The target is a small cytoplasmic protein from the Bacillaceae family of bacteria, and the binder is a nanobody, numbered here straight along its chain. Every structure and binding effect below is inferred by computation, not observed in an experiment.

The target sequence: MTYFELLQALKPYHVFIYTGDKQGDLDLIEEEVKELRRLGLVDQTFFRDAMVALAKERHTLKHKG

The starting nanobody: QVQLVESGGGLVQAGGSLRLSCVVSGSTPRIISAGWYRQAPGKQRELVAAINFRDRTRYVDSVKGRFTISKDNAKKTVYLQMNSLKPEDTADYFCNLGILDGELLEVWGQGTQVTVSS

Predicted structure:
């Protein structure tokens, strides 16, 4: 699952994150995904795929240069 | 087997009010989140108001203070209260729901037209 696919998958939960800071956005999205898992609104497979997608996006941001 | 019925649209004079309703039918669905979107002719569909899975609301700037989204799981209904309407609010309004009915489903309504005359 790509980062863009994760954002599309989060639309049915109406999670909209715009801070003007990409790293801040990633932190907030991670918190929302964890809460979705805690509430049982996503399964374990989705949770793992989402966390991988976030980790990849953080890595790209950190090494984009 | 989940169905959405939108209602409450119509023709209203500028300064007037409308309340849009979005009713869910089917076995015992639970509304997790909701959004109202609008689309004017020749434009892309845009978010107007949302209530997320944590029950936090968000509004586009042009409707803040005038529109209010709410949900009522006992009635299986989501509302958009639209006050101080302007001609610029003229559009088709669509309800999009995140619903738990055995599994999480995203459901779109068919739209209800709002026309605001000057």
């Amino acid at each position: 699952m790509t980062y863009f696919e994760l954002l599309q998958a989060l639309k049915p939960y109406h999670v909209f994150i715009y801070t003007g800071d990409k790293q801040g956005d990633l932190d907030l999205i991670e918190e929302e995904v964890k809460e979705l898992r805690r509430l049982g609104l996503v399964d374990q497979t989705f949770f793992r795929d989402a966390m991988v997608a976030l980790a990849k996006e953080r890595h790209t941001l950190k090494h984009k240069g | 087997q989940v169905q959405l019925v939108e209602s409450g649209g119509g023709l209203v004079q500028a300064g007037g009010s409308l309340r849009l309703s979005c009713v869910v039918s089917g076995s015992t669905p639970r509304i997790i989140s909701a959004g109202w979107y609008r689309q004017a002719p020749g434009k892309q569909r845009e978010l107007v108001a949302a209530i997320n899975f944590r029950d936090r609301t968000r509004y586009v700037d042009s409707v803040k203070g005038r529109f209010t989204i709410s949900k009522d799981n006992a009635k299986k209904t989501v509302y958009l209260q639209m006050n101080s309407l302007k001609p610029e609010d003229t559009a088709d309004y669509f309800c999009n729901l995140g619903i738990l009915d055995g599994e999480l489903l995203e459901v779109w309504g068919q739209g209800t037209q709002v026309t605001v005359s000057s």

The site has two parts. One runs from the target's helical P12 and Y13 into a loop carrying H14, V15 and F16. The other is a helical stretch with acidic E31, E32 and E35 and nonpolar L36 and L39, followed by L41 in a loop. Each variant mutates the parent, meaning the best nanobody so far.

True or false: with A50V and F53M, the nanobody is predicted to bind less well than the parent? True, far less well, and no reliable pose emerges. Both positions lie in CDR2. In the parent, A50 rests against target H14 and F16, while F53 nestles among target Y13, V15, E32, E35, L36, L39 and L41. Flexible methionine may fill that space less well than a flat ring, though the valine could also be responsible.

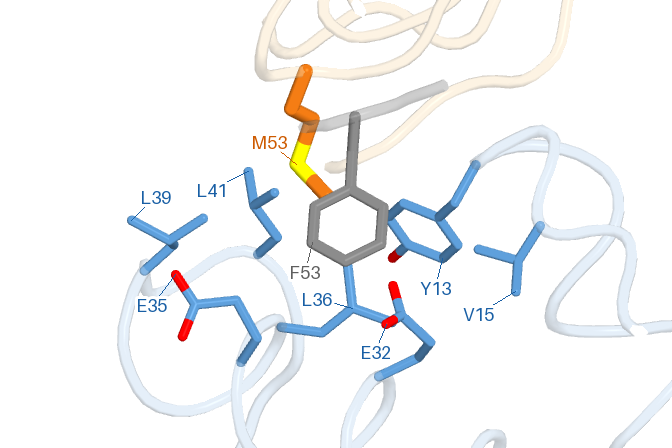
F53M overlaid on the parent's pose near target Y13, L36 and L39, with the old side chain gray, the new one orange and target residues blue. Throughout, dashed lines are the polar contacts of just the one model drawn; a bond that most other predictions lack is treated as absent in the text.

Gain, loss or no change from G35F and R54P? A large predicted loss, with no dependable placement on the target. The backbone of G35, in CDR1, hydrogen bonds to target H14, and a phenyl ring could crowd that approach. R54, in CDR2, lies against target E32 and E35 and forms a salt bridge with E32. Proline removes the charge and restricts the backbone.

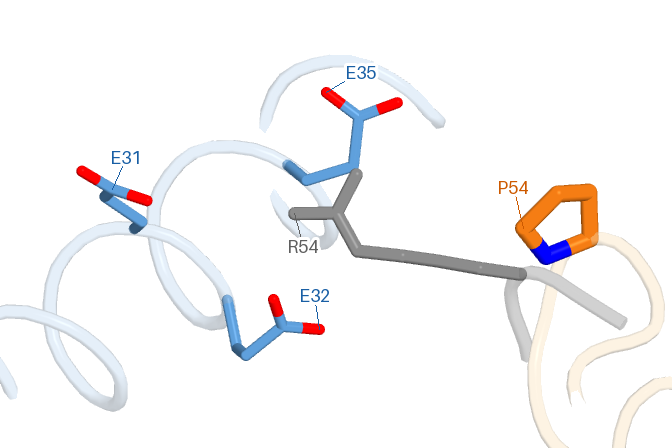
R54P laid onto the parent's pose beside target E31, E32 and E35.

Is the combination of N52F, F53Y and G98L expected to be deleterious to binding? Yes, severely, and the pose becomes uncertain. N52, in CDR2, sits against target H14, where phenylalanine may be too bulky. Tyrosine puts a hydroxyl into F53's largely nonpolar surroundings. G98, in CDR3, only grazes target P12 and H14. The three effects cannot be separated here.

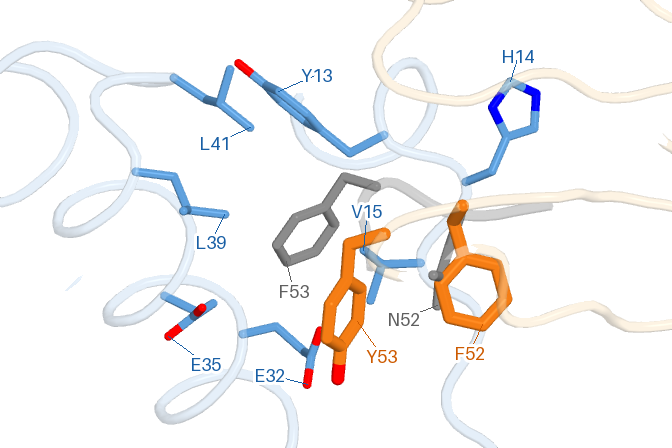
F53Y and N52F on the parent's pose, with target Y13, H14, V15 and L39.

Is the S33K, G35S variant predicted to bind more strongly? No, it appears to bind much more weakly and finds no convincing pose. Little S33, in CDR1, hydrogen bonds to both the backbone of target P12 and to H14, while touching Y13. Lysine is probably too long to reproduce that geometry, and serine adds bulk where G35 meets the same histidine.

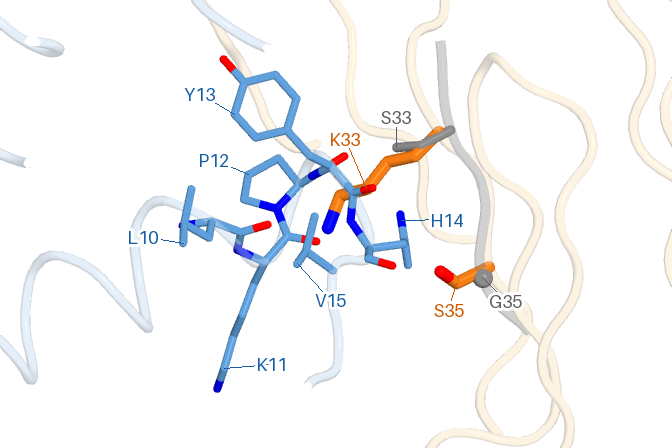
S33K and G35S superimposed on the parent's pose along target P12, Y13 and H14.

True or false: N52D with D101R lowers predicted binding? False; the variant is predicted to bind better, and it becomes the parent. D52, similar in size to the asparagine, keeps the contact with target H14 and adds V15. Position 101, in CDR3, has no lasting target contact before or after. Elsewhere, binder R56 gains a salt bridge to target E32, while A50 stops packing on target F16 and R54 on E32. The new bridge may help, as may a more positive binder facing an acidic site, but neither mutation is tested alone.

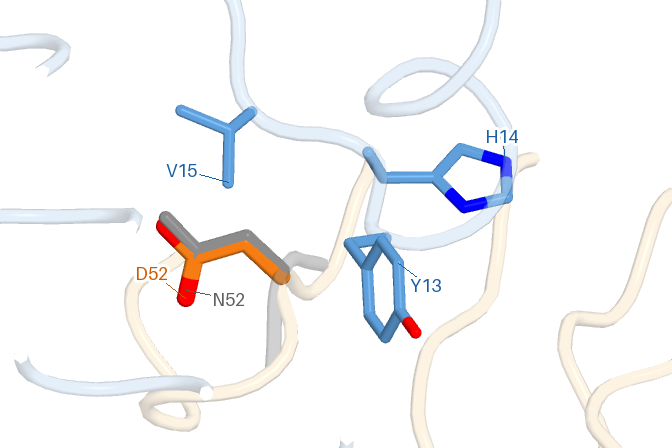
N52D next to target Y13, H14 and V15.

Do S33Y and L104Y bring a gain, a loss or no change? A steep loss in the model, which cannot settle on a pose. Tyrosine keeps a hydroxyl at 33 but holds it much farther out, probably beyond the reach of serine's hydrogen bonds. L104, in CDR3, leans on target P12 and Y13, and a larger ring may fit poorly there too.

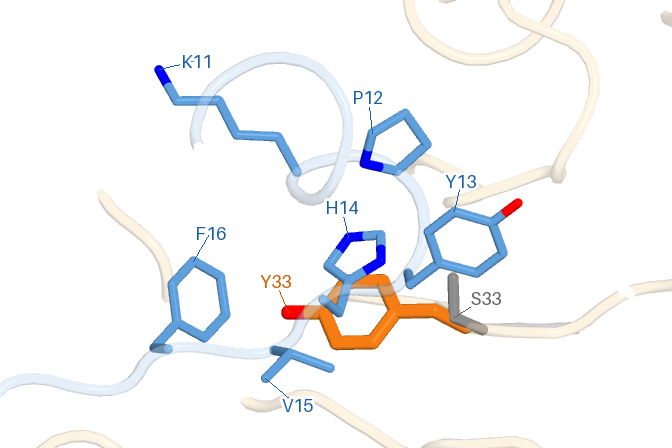
S33Y placed on the parent's pose near target P12, Y13 and H14.

Are G35K and E106N together deleterious to predicted binding? Yes, strongly, leaving no trustworthy pose. Lysine brings a long, charged side chain to the spot where glycine's backbone meets target H14. Asparagine shortens and neutralizes E106, a CDR3 residue that touches target P12. Crowding at 35 would fit the earlier variants, but remains an inference.

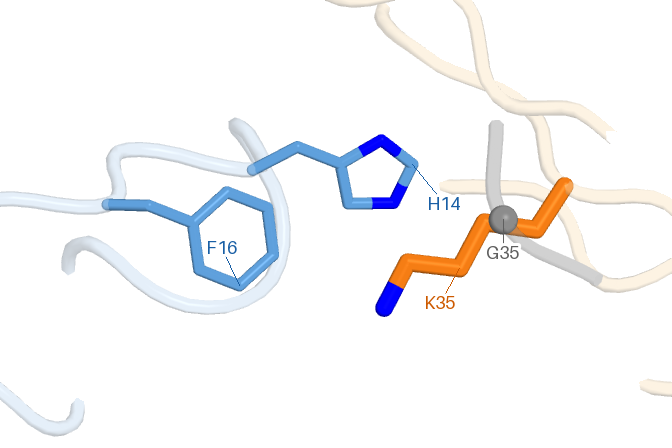
G35K with target H14 and F16.

Is the I51M, N96Y variant predicted to bind more tightly? No, it looks far weaker, and its position on the target is unresolved. I51, in CDR2, hardly reaches target H14, whereas N96, in CDR3, hydrogen bonds to it. Trading that compact amide for a large ring is the likelier problem, although methionine could disturb the nanobody's own packing.

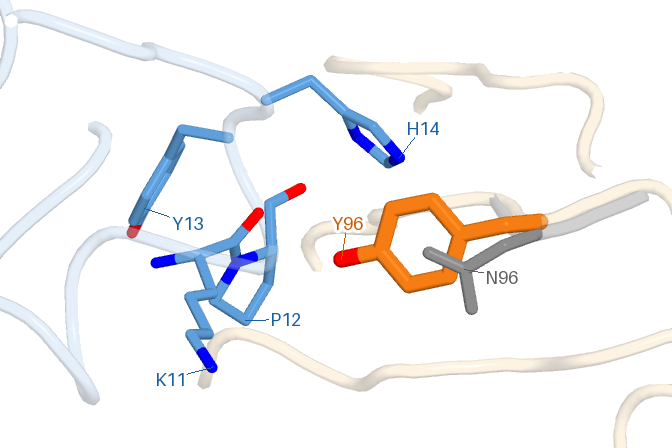
N96Y overlaid on the parent's pose by target P12, Y13 and H14.

True or false: with D52Q, R58Y and N96Y, computed binding falls below the parent's? True, far below, with no credible pose. Glutamine lengthens and neutralizes D52 where it lies against target H14 and V15. R58, in CDR2, packs against target F16, and tyrosine might in principle stack there. Any such benefit could be hidden by N96Y, which again replaces a hydrogen-bond partner of H14.

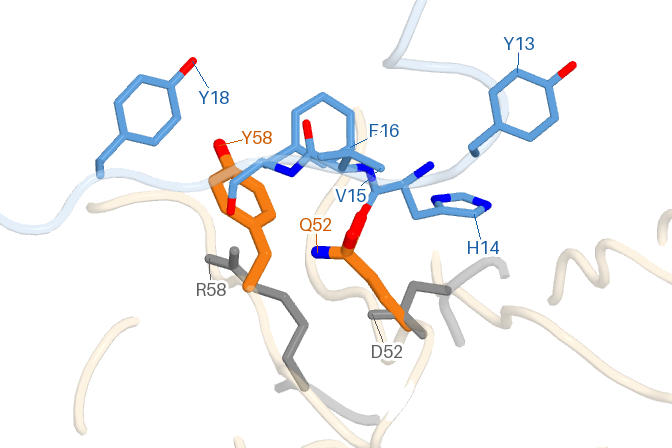
D52Q and R58Y near target H14, V15, F16 and Y18.

Gain, loss or no change from I32A, G35A and D52L? A large computed loss, again without a clear pose. I32, in CDR1, touches target Y13 and L41, and alanine offers much less nonpolar surface. Leucine replaces a short polar residue beside target H14 and V15. Even a methyl at 35 may be too much, though this variant cannot establish that.

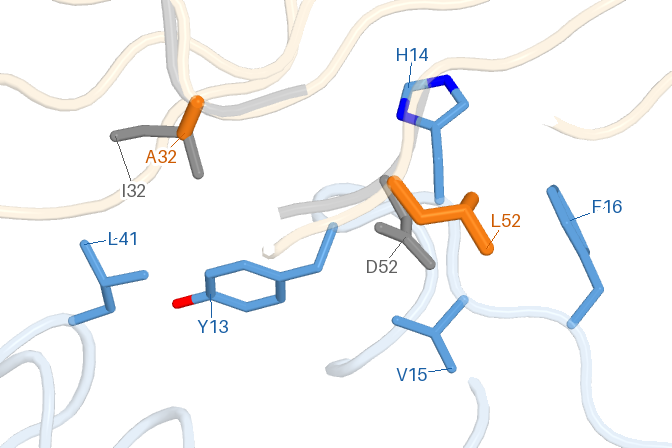
D52L and I32A on the parent's pose, with target Y13, H14, V15 and L41.

Is G98L with E106D expected to be deleterious? No, it is predicted to be advantageous, and both mutations carry forward. Where glycine only brushed the target, L98 now packs against P12 and Y13, whose rings suit a nonpolar partner. The shorter D106 still touches target P12. Binder Y37, in the framework, gains a hydrogen bond to target H14, and binder L104 trades its P12 contact for L41. The added packing is a plausible cause, though D106 may contribute. G98L's earlier poor showing may therefore reflect its companions, N52F and F53Y.

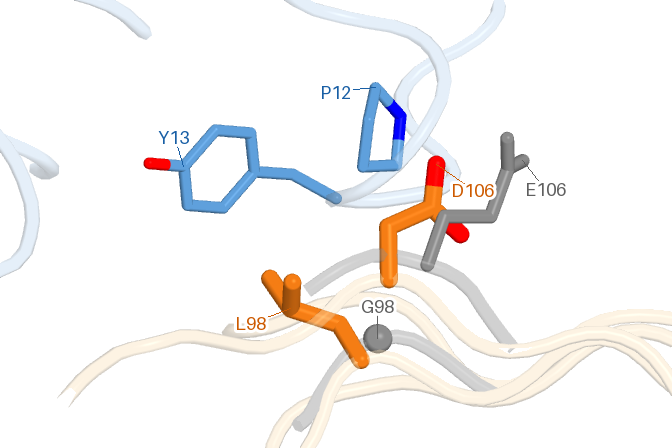
G98L and E106D beside target P12 and Y13.

Is the G35Q, F53N, L98W variant predicted to bind more strongly? No, it appears much weaker, and no firm pose is found. Small, polar asparagine is a poor match for the target's V15, L36, L39 and L41, which surround F53. Glutamine adds bulk near target H14, and tryptophan may overfill leucine's place against P12 and Y13.

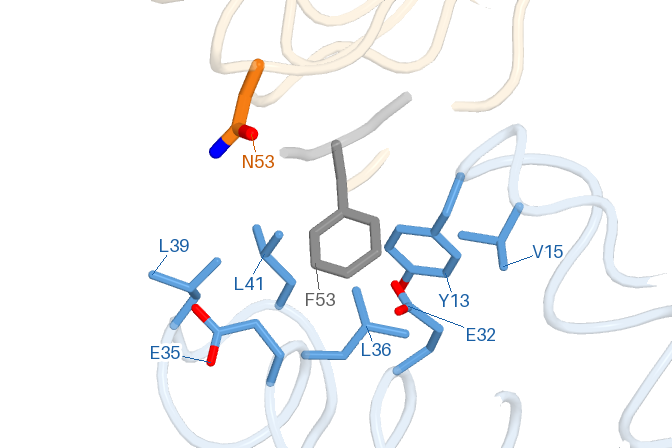
F53N laid onto the parent's pose among target V15, L36, L39 and L41.

True or false: S33L, A34T and R58I weaken predicted binding? True, greatly, and the pose is in doubt. Leucine lacks the hydroxyl that S33 offers target P12 and H14. In this parent, the backbone of CDR1's A34 also hydrogen bonds to H14, and branched threonine could shift it. R58 both packs on target F16 and hydrogen bonds to its backbone, a double role that isoleucine's side chain cannot fill.

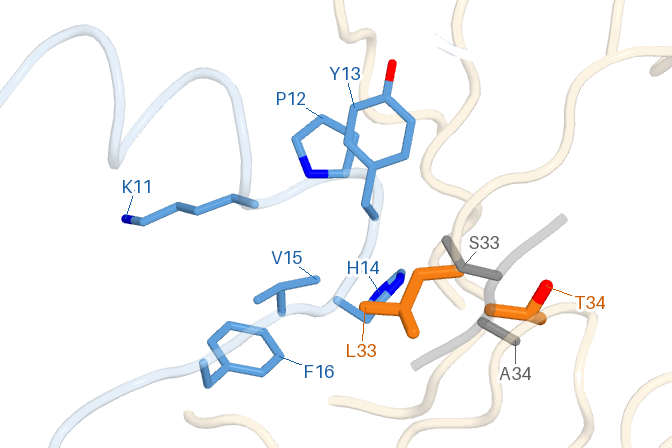
S33L and A34T superimposed on the parent's pose near target P12, Y13 and H14.

Do A50V and L98F give a gain, a loss or no change? A large predicted loss, this time with a pose to inspect. V50 touches target H14 as alanine did. F98 keeps target P12 but swaps Y13 for H14. Binder I32 picks up target Y13 and L104 regains P12, yet binder S33, G35 and Y37 all lose their hydrogen bonds to H14. Extra bulk from either mutation may displace the histidine, and the new packing apparently does not compensate.

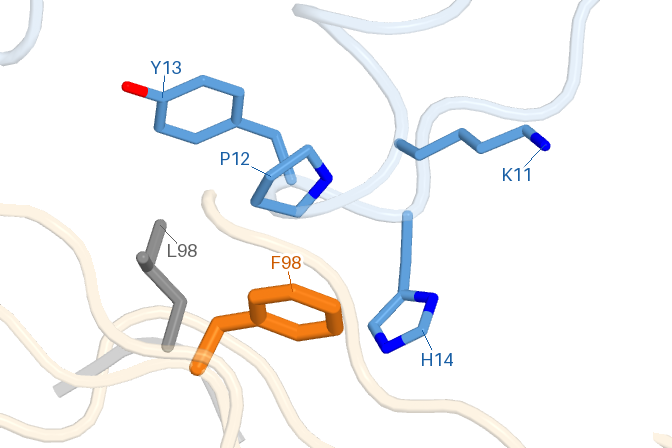
L98F with target P12, Y13 and H14.

Are R56K and R58T deleterious to modelled binding? Yes, very, with no reliable pose. Lysine keeps the charge of R56, in CDR2, but lacks the broad guanidinium group that pairs with target E32. Threonine is probably too short to copy R58's packing and hydrogen bond at target F16. Either change could account for the drop.

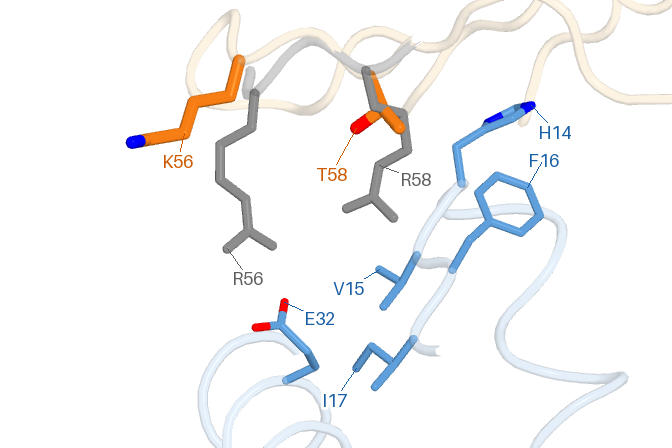
R58T and R56K on the parent's pose near target F16 and E32.

Is the D55G, T57P, I99V variant predicted to bind more strongly? Yes, it appears to, and all three mutations are kept. Positions 55 and 57 in CDR2 and 99 in CDR3 make no sustained target contact before or after. The one new feature, binder D52 close to the like-charged target E32, would ordinarily be unfavorable, so the contacts do not explain the gain. Glycine and proline may help shape CDR2, or losing D55's charge may suit the acidic site.

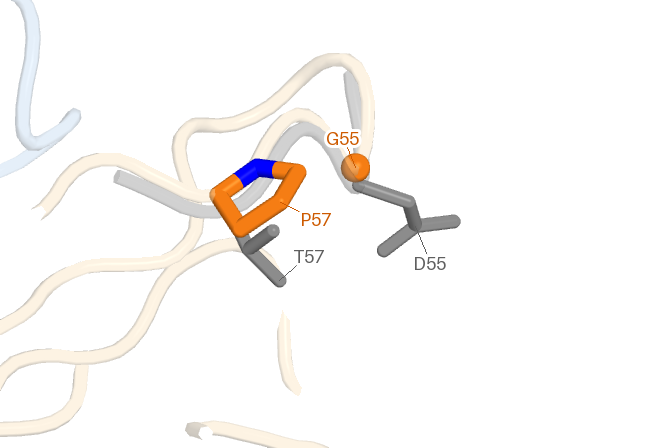
D55G and T57P, with no target residue close enough to be drawn.

That variant is the best overall, with a confidently modelled interface and far better predicted binding than the start. It carries N52D, D55G, T57P, G98L, I99V, D101R and E106D.

The final nanobody: QVQLVESGGGLVQAGGSLRLSCVVSGSTPRIISAGWYRQAPGKQRELVAAIDFRGRPRYVDSVKGRFTISKDNAKKTVYLQMNSLKPEDTADYFCNLLVLRGELLDVWGQGTQVTVSS

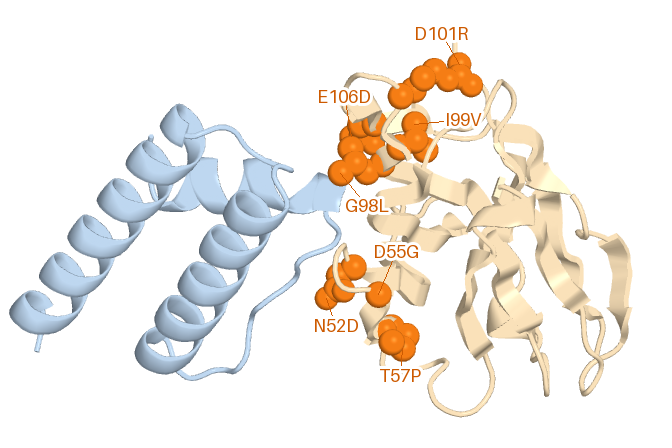
The final complex, with the target pale blue, the binder pale orange and side chains that differ from the start as orange spheres.

So what does this target want? Mutations always come in groups here, so the lessons are tentative. The predictions favor a close, polar fit around target H14, with hydrogen bonds from binder S33, Y37, N96 and the backbone of G35, and compact residues at 50 and 52. They favor phenylalanine at binder 53, its ring among target V15, L36, L39 and L41 and its backbone bonded to that of Y13. Binder L98 and L104 supply medium-sized nonpolar side chains against target Y13, with L98 and D106 touching P12 and I32 and L104 reaching L41. Arginines at binder 54 and 56 pair with target E32, while R58 and framework L47 cover F16.

The predictions argue against enlarging binder 33, 35, 50 or 96, replacing F53, putting an aromatic ring at 98, or giving up those arginines. Above all, they disfavor extra bulk that comes at the cost of the hydrogen bonds to the target's H14.